The target was a dirigent protein from finger millet, Eleusine coracana subsp. coracana; the sequence used may be only one domain of it. Dirigent proteins are plant proteins best known for steering the stereochemistry of phenoxy radical coupling. The binder was a nanobody of 117 residues. Every structure, gain, loss and tie described here was computed, and none was measured.

Target sequence: MAYYAIAPLLCMLVQRELYMHLYMHQIVTEPNLNQGGVVGPPNPNGFGSTFVTNWLLANGPDPNATLIGRAEGILMKTSQANLDHWYSSMNFVFKDTRFSGSTLKVMGSVPQNGEMSIIGGTGQFVMAQGVVEHTIFNQDGHSRIYELNVHAFYTPMASSMVSDLLYT

Starting nanobody sequence: DVQLVESGGGVVQPGGSLRLSCVASGYYISQSNMGWYRQAPGKEREKVAHIAIFGNIDYADSAKGRFTISRDESKNTVYLQMNSLRPEDTAAYYCRAVNLFTRETYWGQGTLVTVSS

Structure prediction before any mutation:
């Protein structure tokens, strides 16, 4: 009977686990400025200020560290208090050899030490969920370097398995 | 129109303290990276302290440990607390704003600090 063959194939979908240790480089002045202001509401606390990001994801804190990817997205100041606290929604776009072109969808707040949520992914990271722990590794007037611990669960894109199920 | 107005300069003895203020009008400092620069007679203007919109702070080596930059967005004001002043700190002090959304740079007219031995 056909439903016996379908059930074993569905049970073979294997959730994978990813652990990565990365450094995210926010550069707030020239040279190598990697964010831009796009909305600056005229108010005293900066509420609603919006930036776009193209932050470096690297294997180390040095400017010459190996490129792993880019954190591409937005920052919004959604607090009405005078706090350095920004809502972030970013694609971690991988450019390394293992995951090139795949993304993790990461949402949370910066810069205070804490966690951001992995709320999805694309490419190899379809159905991803998990957490990105972040801490400030160092900062000065030019940059803020976050140390990241990425912990994700995902189901690898198994297009041949999905095509076989649909095809049959 | 945009103005930056510095105040709090004056004459102090070595080891003394001063607090400089920079009040912005015509826009909000919440839109800017803010900084303090100084220029002694016959010298080039140099950065003393900088505070980014994201809270990143930087000091010149000559200012570290003695000077503190801060801002109060509710008063649209940037401060420079200067402690343990030395004769070599004698200069005109200028407030600088770089608006991150328009990319315009603004300077104040300066306030004079004299540290007399």
């Amino acid at each position: 009977m056909a439903y016996y063959a379908i059930a074993p194939l569905l049970c073979m979908l294997v959730q994978r686990e990813l652990y990565m240790h990365l450094y995210m480089h926010q550069i707030v002045t020239e040279p190598n400025l990697n964010q831009g202001g796009v909305v600056g509401p005229p108010n005293p606390n900066g509420f609603g200020s919006t930036f776009v990001t193209n932050w470096l994801l690297a294997n180390g804190p040095d400017p010459n560290a190996t490129l792993i990817g880019r954190a591409e997205g937005i920052l919004m100041k959604t607090s009405q208090a005078n706090l350095d606290h920004w809502y972030s929604s970013m694609n971690f776009v991988f450019k390394d050899t293992r995951f090139s072109g795949s993304t993790l969808k990461v949402m949370g707040s910066v810069p205070q030490n804490g966690e951001m949520s992995i709320i999805g992914g694309t490419g190899q990271f379809v159905m991803a969920q998990g957490v990105v722990e972040h801490t400030i590794f160092n900062q000065d007037g030019h940059s803020r370097i976050y140390e990241l611990n990425v912990h994700a669960f995902y189901t690898p894109m198994a297009s041949s398995m999905v095509s076989d199920l649909l095809y049959t | 129109d945009v103005q930056l107005v510095e105040s709090g300069g004056g004459v102090v003895q070595p080891g003394g303290s001063l607090r400089l203020s920079c009040v912005a009008s015509g826009y909000y400092i919440s839109q800017s990276n803010m900084g303090w620069y100084r220029q002694a007679p016959g010298k080039e203007r140099e950065k003393v302290a900088h505070i980014a919109i994201f809270g990143n702070i930087d000091y010149a080596d000559s200012a570290k440990g003695r000077f503190t930059i801060s801002r109060d967005e509710s008063k649209n004001t940037v401060y420079l607390q200067m402690n343990s002043l030395r004769p070599e700190d004698t200069a005109a002090y200028y407030c600088r704003a770089v608006n991150l959304f328009t990319r315009e740079t603004y300077w104040g007219q300066g306030t004079l600090v004299t540290v007399s031995s």

Residues were numbered sequentially along each chain, not by an antibody scheme. The site on the target combined strands and loops. Phe51, Leu75 and Trp86 offered greasy surface, Gly36 to Gly40 ran beside them, and the loop from Pro41 to Gly46 was rich in proline and asparagine. Asp84, Asp140 and Arg144 brought charge.

In the starting model, the binder's CDR1 lay along the proline-asparagine loop: Tyr28 packed against the target's Pro42, Asn43 and Pro44, while the side chains of Ser30 and Gln31 hydrogen-bonded to the backbone of Asn43 and Gly40. In CDR2, Phe54 packed against Gln35, Phe51, Leu75 and Trp86, and its backbone hydrogen-bonded to Arg144. Nearby, Ile57 paired backbone to backbone with Gly141. In CDR3, Leu100 and Phe101 both touched Phe51.

Candidate 1 combined two mutations, p.Ser30Thr in CDR1 and p.Ile57Phe in CDR2. When they were modeled together, the complex with the target was predicted to be stabilized, and the pair was carried forward. Thr30 kept the side-chain hydrogen bond to the backbone of the target's Asn43 and added packing on Pro44, Asn45 and Gly46. Phe57 kept the backbone pairing with Gly141. Threonine's extra methyl may have helped by filling space over the loop, but the two mutations were not separated.

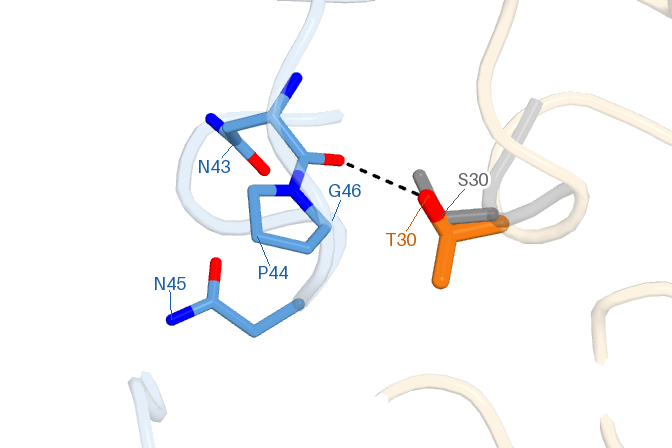
Close-up of p.Ser30Thr beside the target's Asn43, Pro44, Asn45 and Gly46, with the old side chain in gray, the new one in orange and the target's residues in blue. Dashes in these pictures mark polar contacts in a single prediction; only those that persist from model to model count as bonds in the text.

Candidate 2 carried p.Phe57Ile, which restored the original CDR2 residue, and p.Leu100Gln in CDR3. Together they yielded a binder predicted to grip the target about as firmly as the best design so far, which therefore stayed as it was. Ile57 had only slight contact with the target's Asp140 and Gly141, without the backbone pairing seen before. Gln100 still packed on Phe51, as Leu100 had. The long, partly aliphatic glutamine side chain could plausibly stand in for leucine there, though a tie between two joint changes may hide opposing effects.

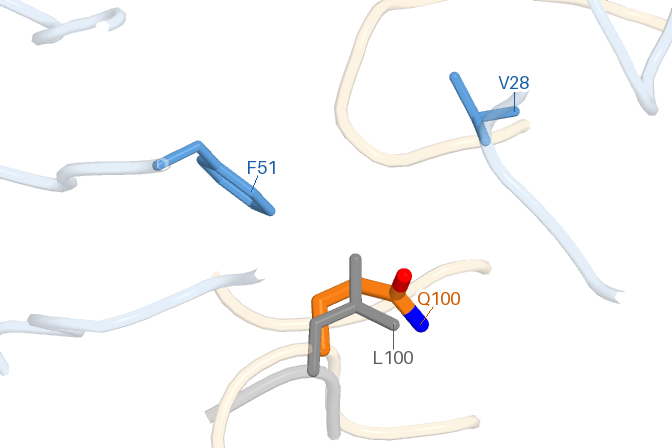
Close-up of p.Leu100Gln near the target's Val28 and Phe51.

Candidate 3 changed one CDR2 residue, p.Phe54Val. In simulations of the complex, this variant was predicted to bind far less favorably than the best design so far, and it was dropped. Phe54 had packed on the target's Gln35, Phe51, Leu75 and Trp86. With valine, the model no longer placed the binder reliably, so no replacement contacts could be read. A likely reason is size: valine is much smaller than phenylalanine and has no aromatic ring to cover that greasy patch.

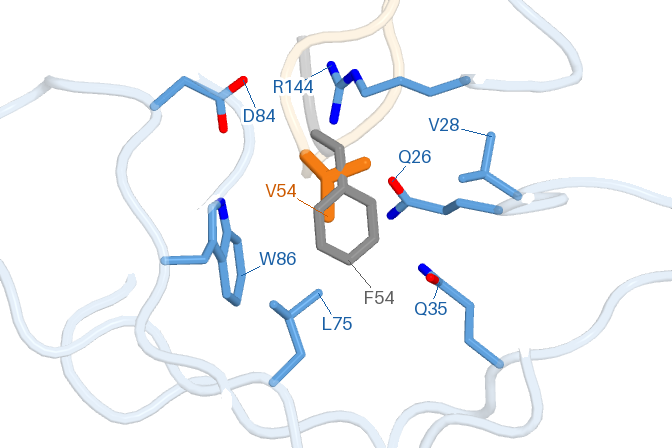
Close-up of p.Phe54Val with the target's Gln26, Val28, Gln35, Leu75, Asp84, Trp86 and Arg144.

Candidate 4 joined p.Thr30Val in CDR1 to p.Phe57Ile in CDR2. Following these mutations, the binder–target complex showed severely impaired binding in the predictions, and the best design so far was kept. Val30 still packed on the target's Pro44 and Gly46 but lost the hydrogen bond to the backbone of Asn43. Ile57 kept its pairing with Gly141. Valine is close to threonine in size but has no hydroxyl, so the lost polar contact probably mattered. Isoleucine at 57 had also been present in the tied candidate 2, which makes it a less likely sole culprit, although the pair was never split.

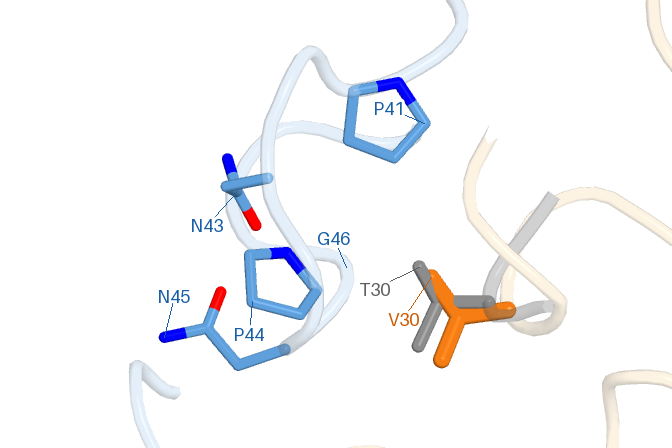
Close-up of p.Thr30Val with the target's Pro41, Asn43, Pro44, Asn45 and Gly46.

Candidate 5 returned to CDR2 with p.Phe54Tyr. When this mutation was modeled, the complex with the target was predicted to be destabilized, and phenylalanine was retained. Tyr54 packed on the target's Val28 and Arg144 instead of Gln35, Phe51, Leu75 and Trp86, and the backbone hydrogen bond to Arg144 disappeared. New hydrogen bonds from Asn33 to the backbone of Val28 and from Asp58 to that of Gly141 did not make up the difference. The added hydroxyl may have suited the greasy patch poorly, even though the ring remained.

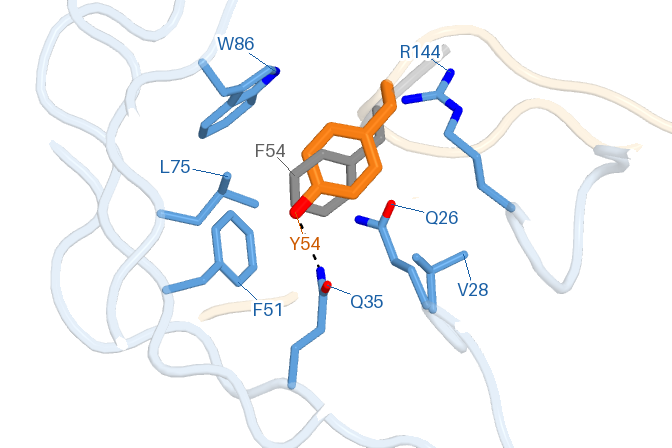
Close-up of p.Phe54Tyr with the target's Gln26, Val28, Gln35, Phe51, Leu75, Trp86 and Arg144.

Candidate 6 tested p.Asp58His, also in CDR2. It yielded a binder predicted to grip the target less firmly than the best design so far, so the aspartate stayed. Asp58 had packed on the target's Gly141 while sitting close to Asp140, a neighbor of the same charge. Histidine removed that repulsion, yet it made only marginal contact with Gly141. The lost packing may have outweighed the electrostatic relief.

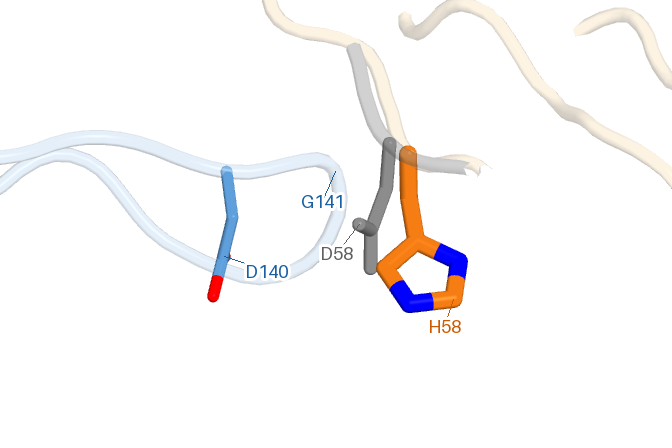
Close-up of p.Asp58His with the target's Asp140 and Gly141.

Candidate 7 paired two CDR2 mutations, p.Gly55Glu and p.Phe57Leu. In simulations of the complex, the variant was predicted to bind less favorably than the best design so far, which remained unchanged. Gly55 had only grazed the target's Asp84 and Arg144; Glu55 packed on Asp84, bringing two negative charges together. Leu57 preserved the backbone pairing with Gly141. Repulsion between Glu55 and Asp84 is a reasonable suspect, but leucine's share could not be told apart.

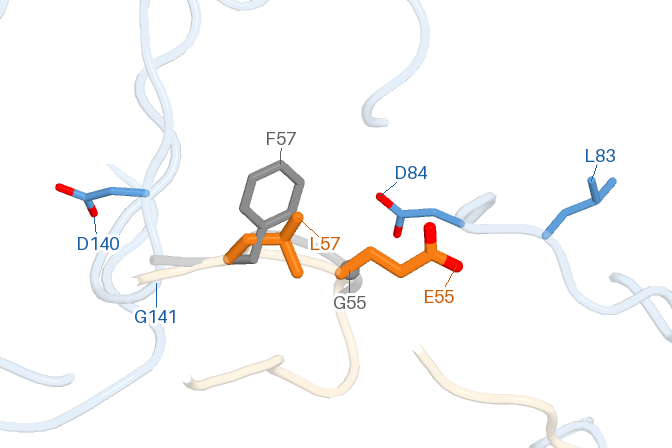
Close-up of p.Gly55Glu and p.Phe57Leu with the target's Leu83, Asp84, Asp140 and Gly141.

Candidate 8 placed a large ring in CDR1 through p.Asn33Tyr. Following this mutation, the binder–target complex showed impaired binding in the predictions, and asparagine was kept. Asn33 had made only light contact with the target's Val28 and Thr29. Tyr33 packed on Thr29 and hydrogen-bonded to the backbone of Gly141, and the binder's Ile53 gained packing on Trp86. At the same time, His50 lost both its hydrogen bond and its packing at Gly141. The bulk of tyrosine may have displaced His50, so that one contact was traded for another.

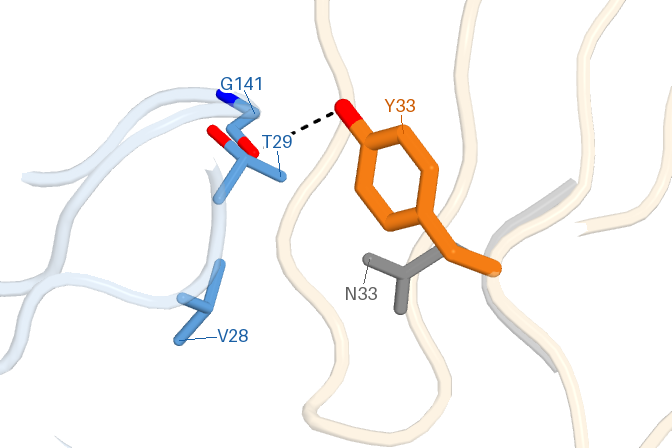
Close-up of p.Asn33Tyr with the target's Val28, Thr29 and Gly141.

Candidate 9 combined p.Phe54Trp and p.Asn56Gln in CDR2. When both were modeled, the complex with the target was predicted to be essentially unaffected, and the best design so far was not replaced. Trp54 still packed on the target's Gln35, Phe51 and Trp86, added Val28, gave up Leu75 and retained the backbone hydrogen bond to Arg144. Gln56 lost the side-chain hydrogen bond to the backbone of Asp140 but gained packing on Arg144. Tryptophan's large aromatic surface probably let it cover much of the same patch, though the tie belonged to the pair.

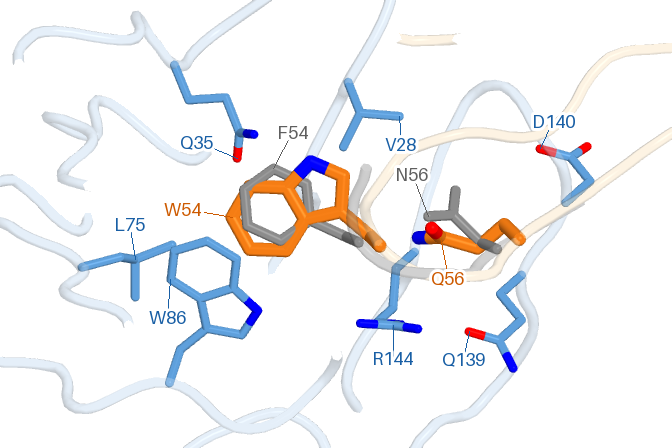
Close-up of p.Phe54Trp and p.Asn56Gln with the target's Val28, Gln35, Leu75, Trp86, Gln139, Asp140 and Arg144.

Candidate 10 put a different ring at the CDR1 position, p.Asn33Phe. It yielded a binder predicted to grip the target far less firmly than the best design so far, and it was set aside. Phe33 packed on the target's Thr29, but His50 again lost its contacts with Gly141, and Thr30 lost its packing on Pro44. Unlike Tyr33, Phe33 has no hydroxyl and made no hydrogen bond to Gly141, which may explain the larger predicted loss.

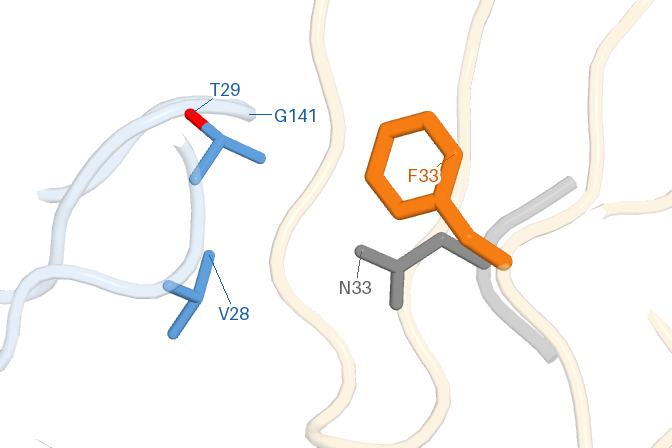
Close-up of p.Asn33Phe with the target's Val28, Thr29 and Gly141.

Candidate 11 carried p.Phe54Glu and p.Asn56His, both in CDR2. In simulations of the complex, this variant was predicted to bind far less favorably than the best design so far, which was retained. The binder could not be placed with confidence, so the contacts of Glu54 and His56 were unknown. Exchanging an aromatic ring for a negative charge beside Phe51, Leu75 and Trp86 was probably costly, but the effect of histidine was not isolated.

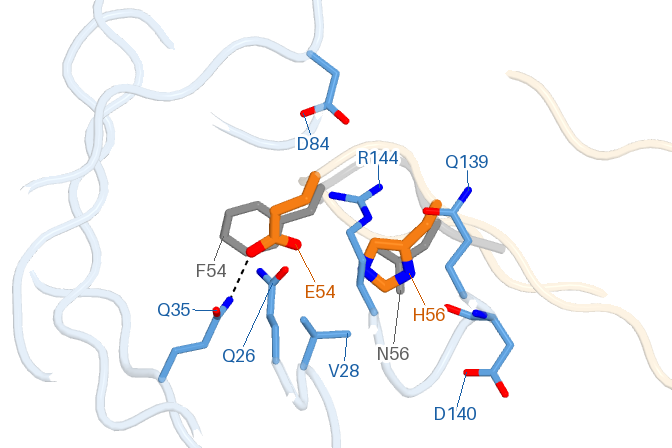
Close-up of p.Phe54Glu and p.Asn56His with the target's Gln26, Val28, Gln35, Asp84, Gln139, Asp140 and Arg144.

Candidate 12 linked p.Phe54Gln in CDR2 with p.Phe101Thr in CDR3. Following these mutations, the binder–target complex showed severely impaired binding in the predictions, and both phenylalanines were kept. Phe101 had packed on the target's Gly37, Val39, Gly40 and Phe51, next to the patch covered by Phe54. No trustworthy placement emerged for the mutant. Losing two aromatic side chains at once likely stripped away much of the greasy contact, but the damage could not be divided between them.

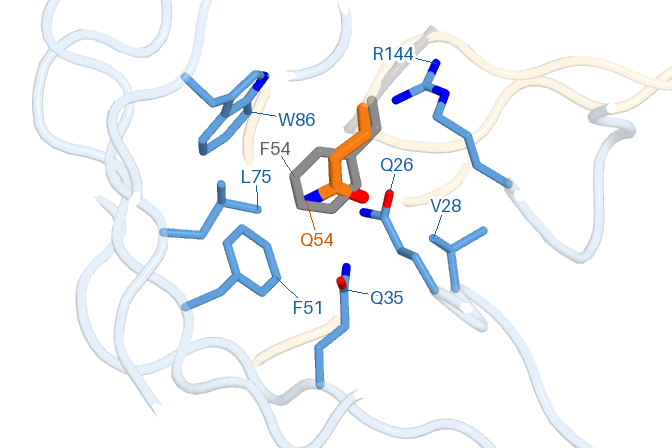
Close-up of p.Phe54Gln with the target's Gln26, Val28, Gln35, Phe51, Leu75, Trp86 and Arg144.

Candidate 13 made a single CDR3 change, p.Leu100Asn. When it was modeled, the complex with the target was predicted to be stabilized, and Asn100 was carried forward. It still packed on the target's Phe51, as leucine had, and the binder's Asp58 gained a side-chain hydrogen bond to the backbone of Gly141. A polar side chain was evidently tolerated beside Phe51 in the model, but these contacts did not fully explain the gain.

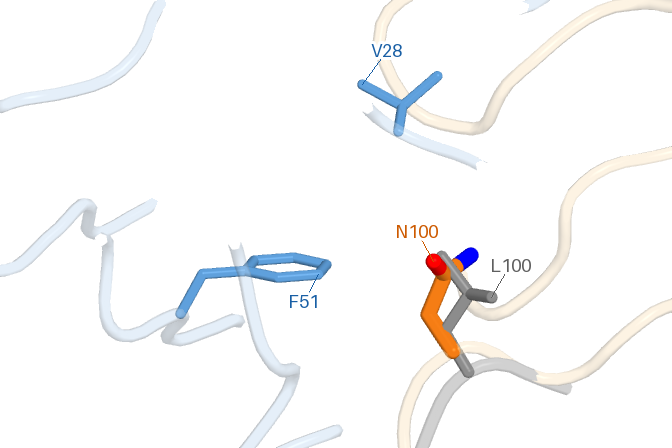
Close-up of p.Leu100Asn with the target's Val28 and Phe51.

Candidate 14 changed two CDR1 residues, p.Ser32Ala and p.Met34His. Together they yielded a binder predicted to grip the target more firmly than the best design so far, and both were carried forward. Neither position held a steady contact with the target before or after. Any benefit was therefore probably indirect, perhaps through the shape of the loop, and the contacts could not say which mutation supplied it.

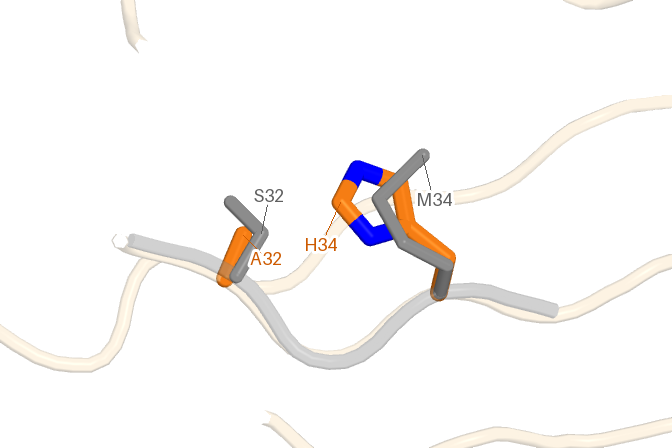
Close-up of p.Ser32Ala and p.Met34His, with no target residue close enough to be drawn.

Candidate 15 tested p.Phe54Ile in CDR2. In simulations of the complex, the variant was predicted to bind far less favorably than the best design so far, and phenylalanine stayed. Ile54 packed on the target's Val28 and Arg144 but lost Gln35, Phe51, Leu75 and Trp86, along with the backbone hydrogen bond to Arg144. The binder's Gln31 also switched its hydrogen bond from the backbone of Gly40 to that of Pro41. Isoleucine is greasy but lacks a ring, so hydrophobicity alone was probably not enough here.

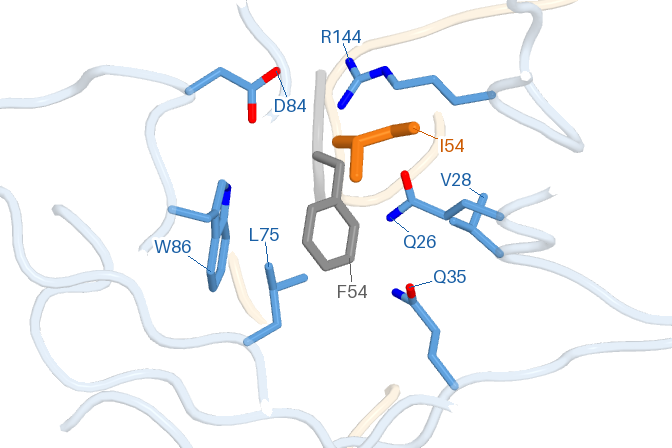
Close-up of p.Phe54Ile with the target's Gln26, Val28, Gln35, Leu75, Asp84, Trp86 and Arg144.

The overall best was thus the design from candidate 14, carrying p.Ser30Thr, p.Ile57Phe, p.Leu100Asn, p.Ser32Ala and p.Met34His. It was predicted to bind far better than the starting nanobody, with a confidently modeled interface.

Final nanobody sequence: DVQLVESGGGVVQPGGSLRLSCVASGYYITQANHGWYRQAPGKEREKVAHIAIFGNFDYADSAKGRFTISRDESKNTVYLQMNSLRPEDTAAYYCRAVNNFTRETYWGQGTLVTVSS

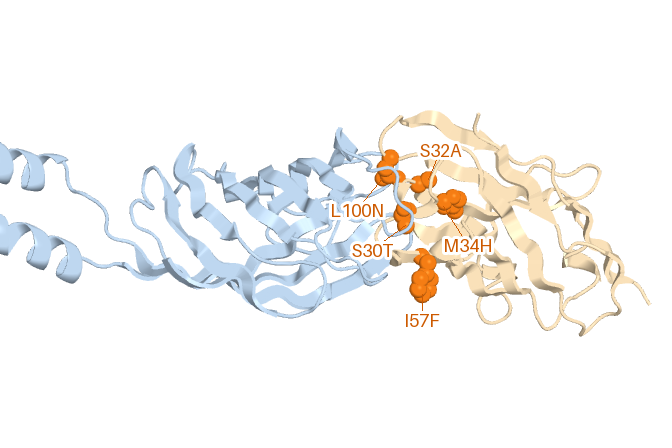
The whole final complex, with the target in pale blue, the binder in pale orange and the side chains that differ from the start shown as orange spheres.

Taken together, the predictions favored a binder that set a large, greasy aromatic side chain at position 54 against the target's Gln35, Phe51, Leu75 and Trp86. Phenylalanine served best; tryptophan held level alongside p.Asn56Gln, tyrosine was predicted to be worse, and valine and isoleucine far worse. Glutamate and glutamine also fared very badly, though each came with a second mutation. Phe101 extended the greasy contact along the target's Gly37 to Gly40 and seemed worth keeping, although it was tested only together with a change at 54.

Around that core, the predictions favored small or medium polar side chains that could reach the target's backbone. Threonine at 30 suited the Asn43 loop, and valine there was suspect. Asparagine at 33 was preferred to tyrosine or phenylalanine, both of which cost His50 its contacts with Gly141. Aspartate at 58 outperformed histidine despite lying near Asp140, and asparagine at 100 improved on leucine. At 57, phenylalanine, isoleucine and leucine could all pair with Gly141 through the backbone, so the best side chain remained unsettled. Extra negative charge near Asp84 looked unwise, though glutamate at 55 was tried only with p.Phe57Leu. The joint predicted gain from Ala32 and His34 suggested that residues away from the target can matter too, for reasons the contacts left open.